# Substitutions in a minibinder against a cupin domain

The target is a cupin type-2 domain-containing protein from Mizuhopecten yessoensis.

Target sequence: MSISRELKVEKWDEEVDGRLCEQSMERKLKLKGYSFTRYEFPPGMVFPDHSHNWTKKDSIVTGRFQFCMYGQTVTLEPGDMIDVPKKEVHNAAVKGSTPVVFYDATRT

Starting minibinder: MASRRERRRLLRELRRAAREAVRAERRSGGNSEALTAFIAEAQRVLDEAFGPHSLAYLDASGDPSLEIEGVRHRLVARRR

Predicted complex (target, then binder):
């Protein structure tokens, strides 16, 4: 018997999180105890299959970001967050013509 | 996390490996297997030696690159 794993996308809730912008995203991450790095990914950027030694929370403020893990594909929209467990192989790509403002967050 | 000297050495090695992966792609008529393997290995090196805020990726031209603490490191010469 196998245990199915599914992608879980957390949606931005403006009533709880405030109006979506870089400042409110950074505030939400800080309140949750994350340290983070802001990236801006231009159209056409691709992340082939890889993994990380840390569990990460990935989130975006602009653009569309295709994310694939567990053989499943989702396209993140502004405000979306997804947890990426350490050692899990995934790939991703910037979709569309809008740069993705991306937050790569980790918590010790 | 690696010392400053060791990180510089690793970056030189990654640039060499990136050039080899790009050459392999060209010889195979565009098979991306070597570039995918390079990105996976580069990310492992980044995680071990540079920490959690570093990324290996392919840019819009399909060329391998790194971003380490907000600084981009082009690993191969620009294509024509």
């Amino acid at each position: 018997m196998s245990i199915s794993r599914e992608l879980k996308v957390e949606k931005w809730d403006e009533e709880v999180d405030g109006r979506l912008c870089e400042q409110s995203m950074e505030r939400k991450l800080k309140l949750k105890g994350y340290s983070f790095t802001r990236y801006e990914f231009p159209p056409g950027m691709v992340f082939p299959d890889h993994s990380h030694n840390w569990t990460k929370k990935d989130s975006i403020v602009t653009g569309r970001f295709q994310f694939c893990m567990y053989g499943q594909t989702v396209t993140l929209e502004p405000g979306d967050m997804i947890d990426v467990p350490k050692k899990e192989v995934h790939n991703a790509a910037v979709k569309g013509s809008t740069p993705v403002v991306f937050y790569d967050a980790t918590r010790t | 996390m690696a010392s400053r000297r060791e990180r510089r050495r690793l970056l030189r090695e990654l640039r060499r490996a990136a050039r080899e992966a790009v050459r392999a792609e060209r010889r195979s008529g565009g098979n991306s297997e070597a570039l995918t393997a390079f990105i996976a290995e580069a990310q492992r090196v980044l995680d071990e030696a540079f920490g959690p805020h570093s990324l290996a990726y392919l840019d819009a031209s399909g060329d391998p690159s790194l971003e380490i603490e907000g600084v981009r490191h082009r690993l191969v010469a620009r294509r024509r």

All the structures and effects on binding described here come from computer prediction, and none from a laboratory measurement.

## E67L

What happens when E67L puts leucine on the binder's second strand? The mutant ranks far lower than the starting design, which remains the baseline until something outranks it. Glu67 lies against target Tyr39, and leucine might seem a natural partner for that ring. Yet the model cannot place the mutant with confidence, so there are no new contacts to explain the drop.

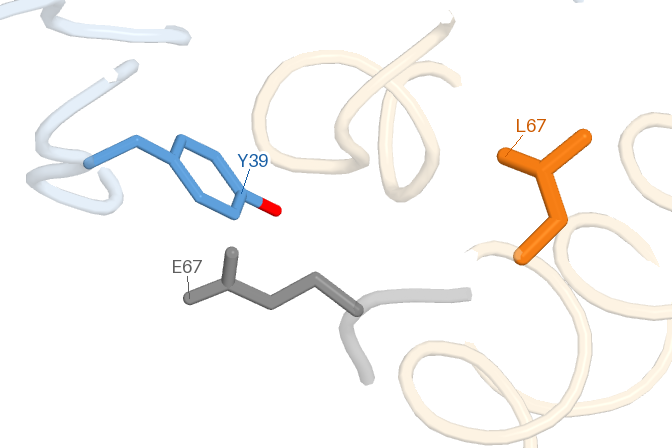
E67L overlaid on the baseline pose, with the old side chain in gray, the new one in orange and target Tyr39 in blue. The close-ups each come from a single predicted structure, whose polar contacts are dashed; the text goes by what most predictions agree on, which may be fewer bonds.

## D47E and Y57D

How does the binder take D47E in its second helix together with Y57D in its first strand? By the model, it is far less likely to bind. Binder Asp47 touches target His52, Asn53 and Trp54, while binder Tyr57 rests on target Met45 and Phe47. The mutant has no reliable placement. Trading a ring for a charge beside nonpolar residues is plausibly costly, but the two effects cannot be separated.

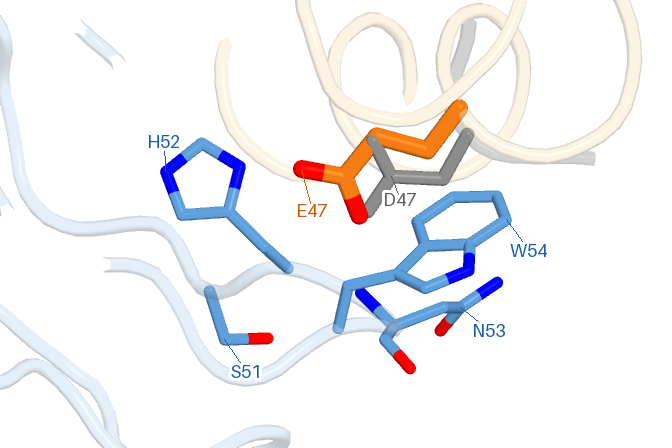
D47E overlaid on the baseline pose, with target Ser51, His52, Asn53 and Trp54.

## L58M

Can methionine stand in for leucine on the first strand? L58M is predicted to weaken binding greatly. Both residues form a backbone hydrogen bond with target Val46 and touch target Pro48. Elsewhere, binder Asp47 switches its hydrogen bond from target Asn53 to His52. Leucine's shape may fit better, though the local contacts do not explain so large a loss.

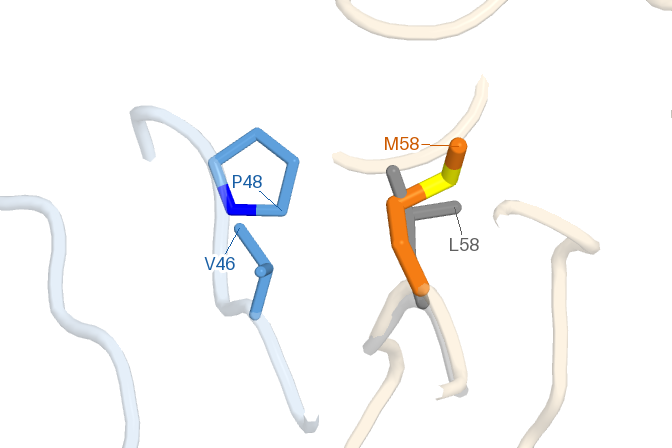
L58M beside target Val46 and Pro48.

## I39K

What does I39K do in the second helix? It sends the design far down the ranking. Ile39 sits against the nonpolar ring of target Pro48, and with lysine the model finds no convincing complex. A charged side chain probably suits this hydrophobic contact poorly.

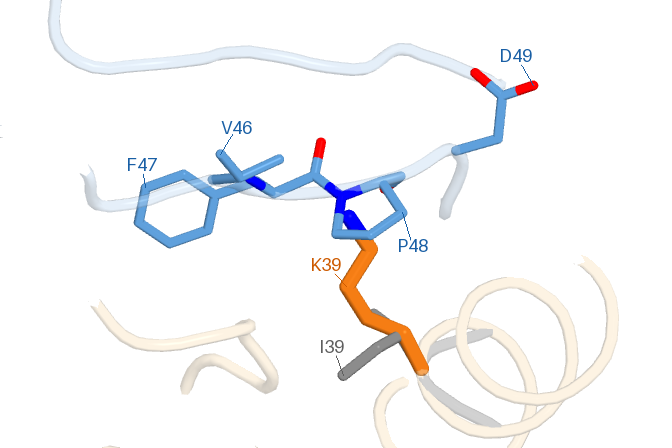
I39K overlaid on the baseline pose, near target Val46, Phe47, Pro48 and Asp49.

## L66V

Does shortening a second-strand side chain with L66V matter? The substitution is predicted to strengthen binding, and the mutant becomes the baseline. Neither leucine nor valine makes lasting contact with the target, so the effect is presumably indirect. The backbone of binder Pro52 gains hydrogen bonds to target Thr37 and Tyr39. Binder Asp47 also switches its bond to target His52, but it does so in L58M too, so that switch alone is no explanation.

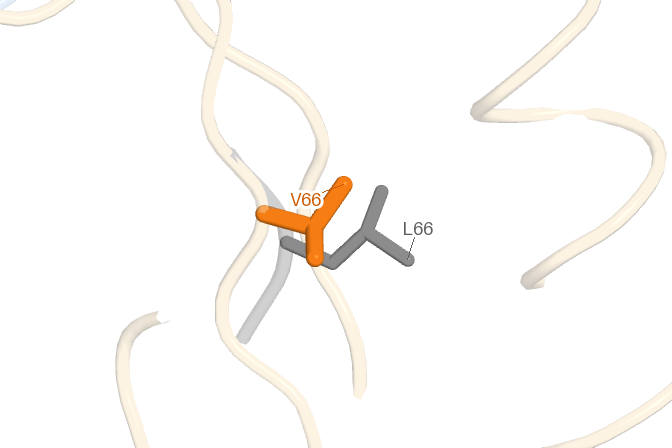
L66V, with no target residue close enough to draw.

## A60L

What comes of A60L, which enlarges a loop residue? The model predicts sharply diminished binding. The methyl group of Ala60 meets target Gly44, whereas the leucine mutant cannot be positioned reliably. There may be little room so close to the target's backbone.

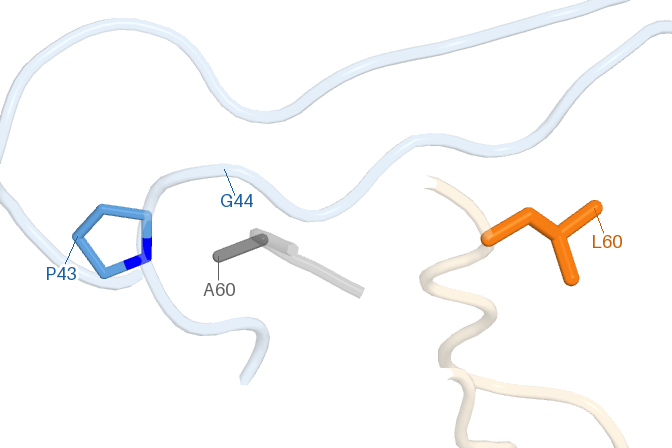
A60L overlaid on the baseline pose, beside target Pro43 and Gly44.

## E67L on the Val66 baseline

How does E67L fare with Val66 in the binder? It again ranks far lower. Glutamate's contact with target Tyr39 gives way to an uncertain complex, leaving the cause unclear.

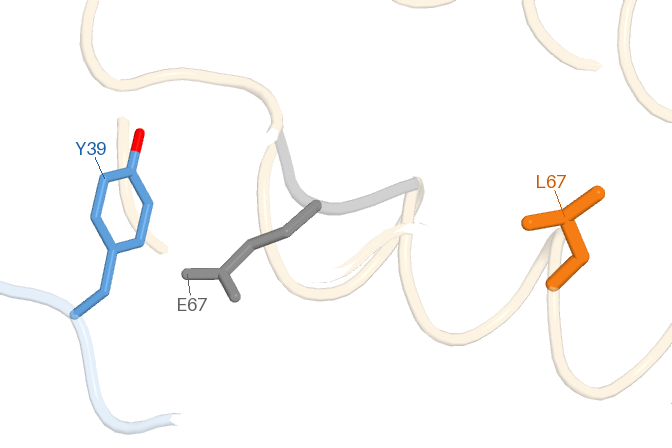
E67L overlaid on the baseline pose, next to target Tyr39.

## Y57Q

Can a neutral amide replace the first strand's tyrosine? With Y57Q, the model finds the design much less likely to bind. Tyr57 covers target Met45 and Phe47, and glutamine yields no dependable arrangement. Sulfur-containing and aromatic side chains both pair well with rings, so losing the ring may underlie this result and contribute to the one involving Y57D.

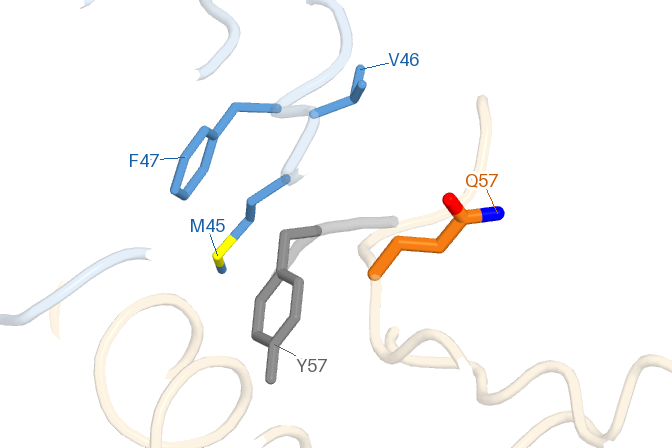
Y57Q with target Met45, Val46 and Phe47.

## V71R

What follows when V71R adds a positive charge to the third strand? The mutant ranks higher and takes over as the baseline. Neither valine nor arginine touches the target consistently, so the contacts do not explain the gain. Arginine may simply suit this part of the binder's own surface.

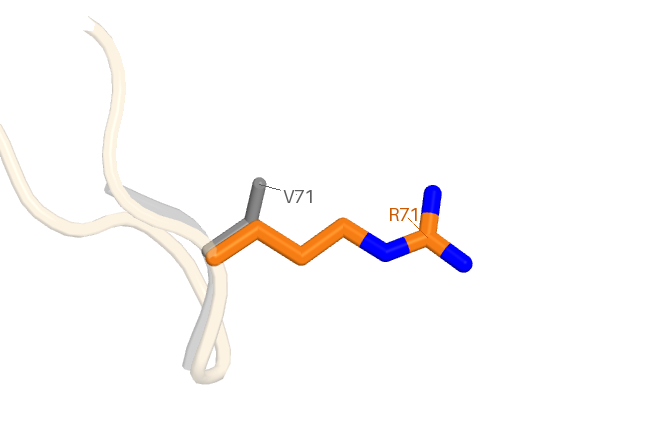
V71R, with no target residue within drawing range.

## I39E and A60S

What about two polar replacements, I39E and A60S? Together they are predicted to weaken binding severely. In the baseline, Ile39 meets target Pro48 and Ala60 meets target Gly44, but the mutant's placement is uncertain. As with I39K, a charge beside the proline is a reasonable suspect, although serine may share the blame.

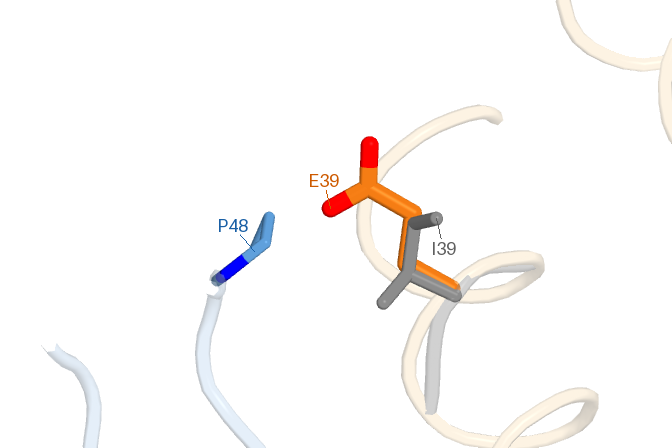
I39E overlaid on the baseline pose, beside target Pro48.

## L58Y

Is an aromatic ring welcome at binder position 58? L58Y ranks far below the baseline. Tyrosine keeps leucine's backbone bond to target Val46 and its contact with Pro48, and now leans on Val46 too. However, binder Thr36 loses target Pro48, binder Ser54 loses a backbone hydrogen bond to target Tyr39, and binder Arg72 loses target Pro42. The bulkier ring may unsettle the wider fit.

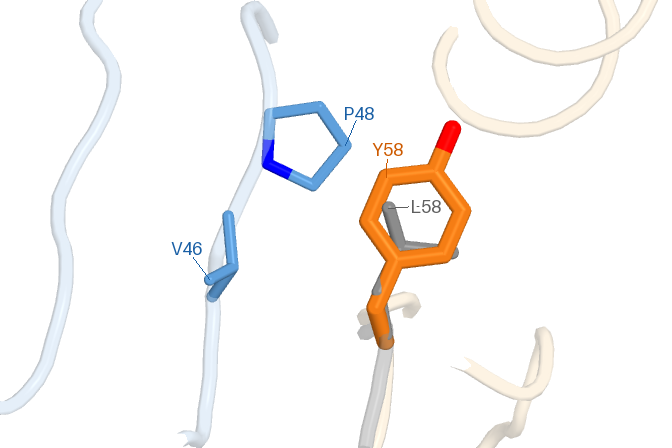
L58Y against target Val46 and Pro48.

## T36V and E67L

What if T36V in the second helix accompanies E67L? The pair is predicted to boost binding, and both substitutions join the baseline. Val36 keeps threonine's contact with target Pro48, with a methyl group in place of the hydroxyl, and Leu67 keeps glutamate's contact with target Tyr39. Among other shifts, binder Asp47 regains its bond to the backbone of target Asn53, and the backbone of binder Pro52 bonds to target Lys56.

More hydrophobic partners could suit both target rings. Still, E67L alone ranks far lower on two earlier baselines, so its effect may depend on binder Val36 or Arg71, and neither new substitution can take the credit by itself.

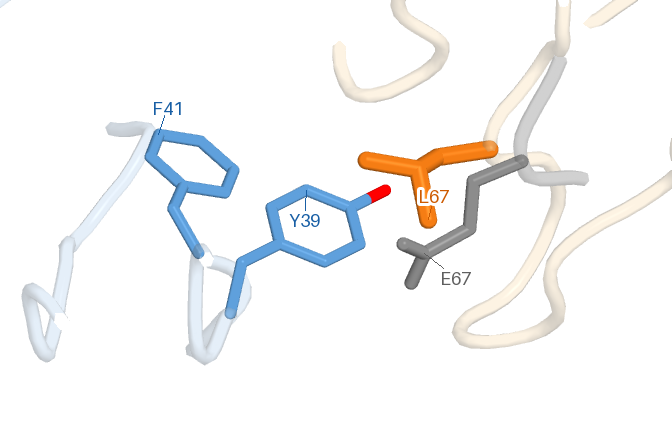
E67L with target Tyr39 and Phe41.

## L58Y on the Val36 and Leu67 baseline

Does this baseline respond differently to L58Y? No, the mutant is once more far less likely to bind, by the model. Tyrosine again keeps leucine's contacts and adds packing against target Val46, while binder Val36 parts from target Pro48. That repeated loss suggests the ring interferes with the helix's approach to the proline.

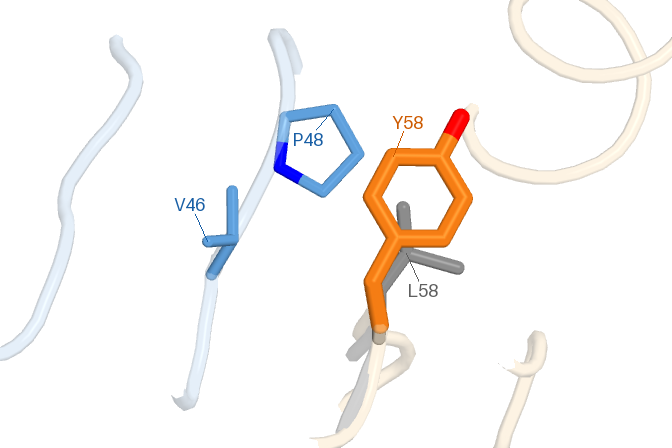
L58Y next to target Val46 and Pro48.

## L55V

What is the effect of trimming a first-strand leucine with L55V? Predicted binding weakens. Leu55 reaches target Tyr39, Phe41 and Phe47, whereas valine reaches only Phe47. It appears too short to span this aromatic cluster.

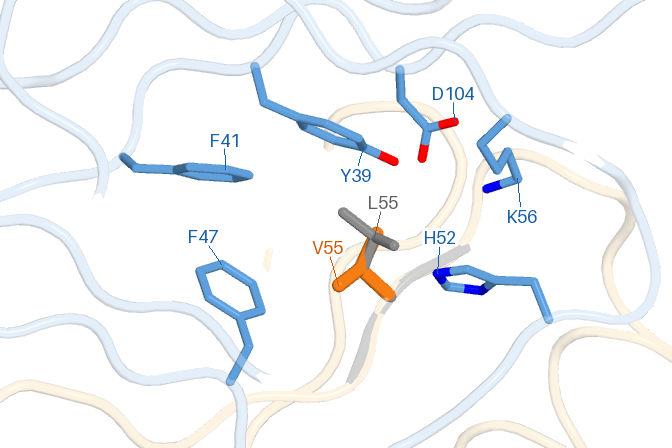
L55V among target residues including Tyr39, Phe41 and Phe47.

## E48D

And what of E48D, which shortens an acid in the second helix? The ranking is essentially unchanged, and the baseline keeps Glu48. Either carboxylate forms a hydrogen bond with target Asn53, so length seems to matter little here.

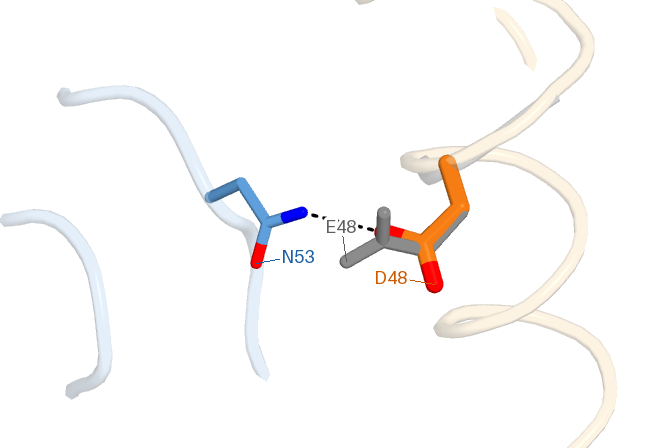
E48D beside target Asn53.

## L58I and R72Y

Where does L58I land when combined with R72Y on the third strand? This mutant ranks lower. Isoleucine preserves leucine's contacts with target Val46 and Pro48. Tyr72 adds a hydrogen bond to the backbone of target Glu40, where the baseline's arginine has no stable partner, and bonds around binder Asp47 and Pro52 rearrange. An added bond evidently guarantees nothing, and the loss cannot be assigned to either substitution.

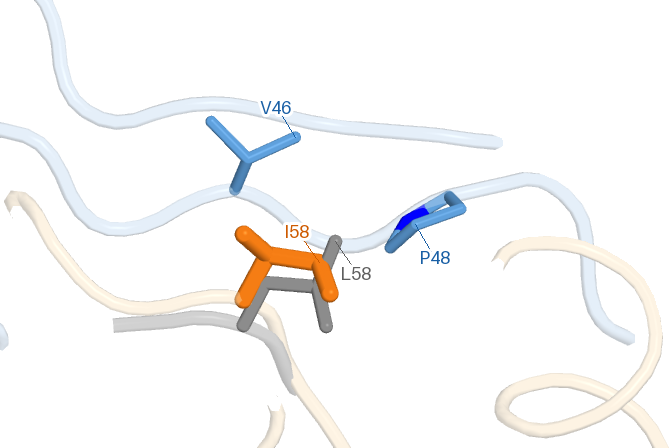
L58I with target Val46 and Pro48.

## P52E

How does the loop after the second helix respond to P52E? The substitution is predicted to diminish binding. Like proline, glutamate touches target Trp54 and Thr106. It adds a hydrogen bond to Thr106, and its backbone bonds to target Tyr39 instead of Lys56, while binder His53 loses target Phe36. Proline's rigidity may be worth more than the new bond.

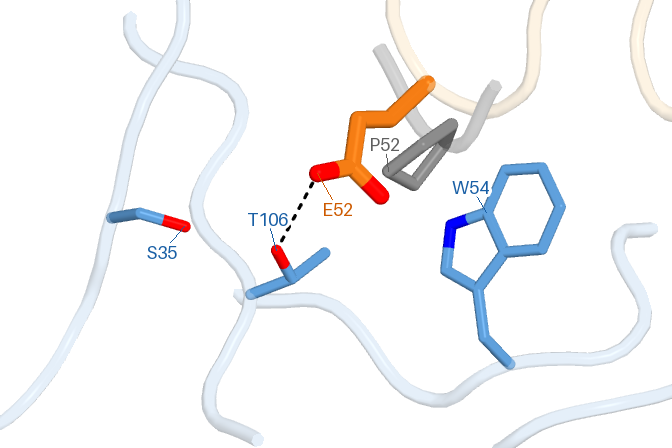
P52E near target Ser35, Trp54 and Thr106.

## L55D

Could an acid serve at binder position 55? The model makes L55D much less likely to bind. Of leucine's aromatic partners, aspartate retains only target Phe47. It forms a salt bridge with target Lys56 but also sits near the like charge of target Asp104. Repulsion and lost hydrophobic contact probably outweigh the bridge, which would explain a larger drop than with valine.

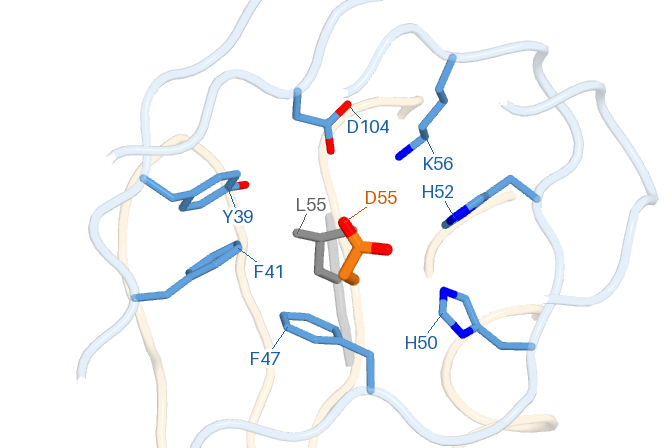
L55D among target residues including Tyr39, Phe41, Phe47, Lys56 and Asp104.

## E48N and D59E

What results from E48N together with D59E on the first strand? The mutant ranks far lower. Position 48 loses its hydrogen bond to target Asn53, and position 59 loses a glancing contact with target Gly44. The binder shifts, and its His53 lets go of target Thr106 and of a hydrogen bond to Asp104. Either substitution, or both, could drive the movement.

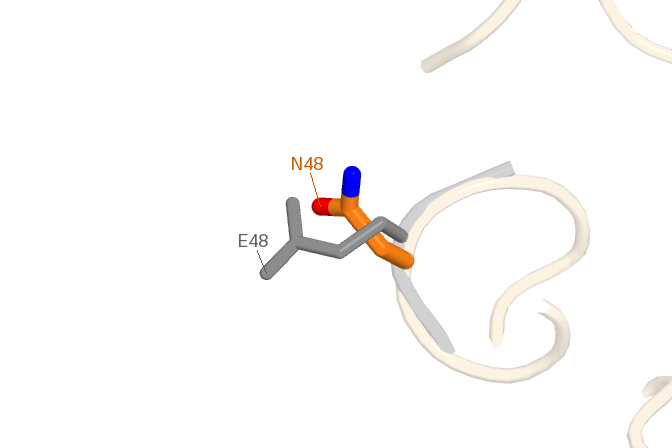
E48N, with the old binder overlaid on the new pose and no target residue close enough to draw.

## The design with T36V, L66V, E67L and V71R

The best design overall carries these four substitutions. It ranks far higher than the start, and its interface is predicted with confidence.

Final sequence: MASRRERRRLLRELRRAAREAVRAERRSGGNSEALVAFIAEAQRVLDEAFGPHSLAYLDASGDPSVLIEGRRHRLVARRR

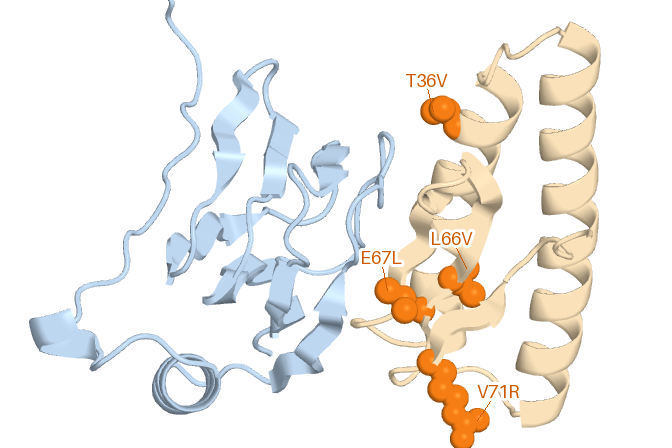
The whole final complex, with the target in pale blue, the binder in pale orange and the side chains that differ from the start as orange spheres.

So what does this target want from a binder? The predictions favor nonpolar side chains of closely matched size. Binder Leu55 spans target Tyr39, Phe41 and Phe47, and the ring of binder Tyr57 covers target Met45 and Phe47. Binder Val36, Ile39 and Leu58 gather around target Pro48, with the backbone of Leu58 bonded to target Val46, and small Ala60 fits beside target Gly44.

Near target His50 to Trp54, the favored design offers polar Gln43, Asp47 and an acid at position 48, followed by a loop with rigid Pro52 and a His53 that reaches target Asp104. The model also prefers binder Val66 and Arg71, which lack direct contacts, while Leu67 appears in a favored design only alongside Val36 and Arg71.

The predictions argue against charges at binder positions 39 and 55, a shorter side chain at 55, losing the ring at 57, extra bulk at 60, and replacing Pro52 or Leu58, even when the replacement adds a contact.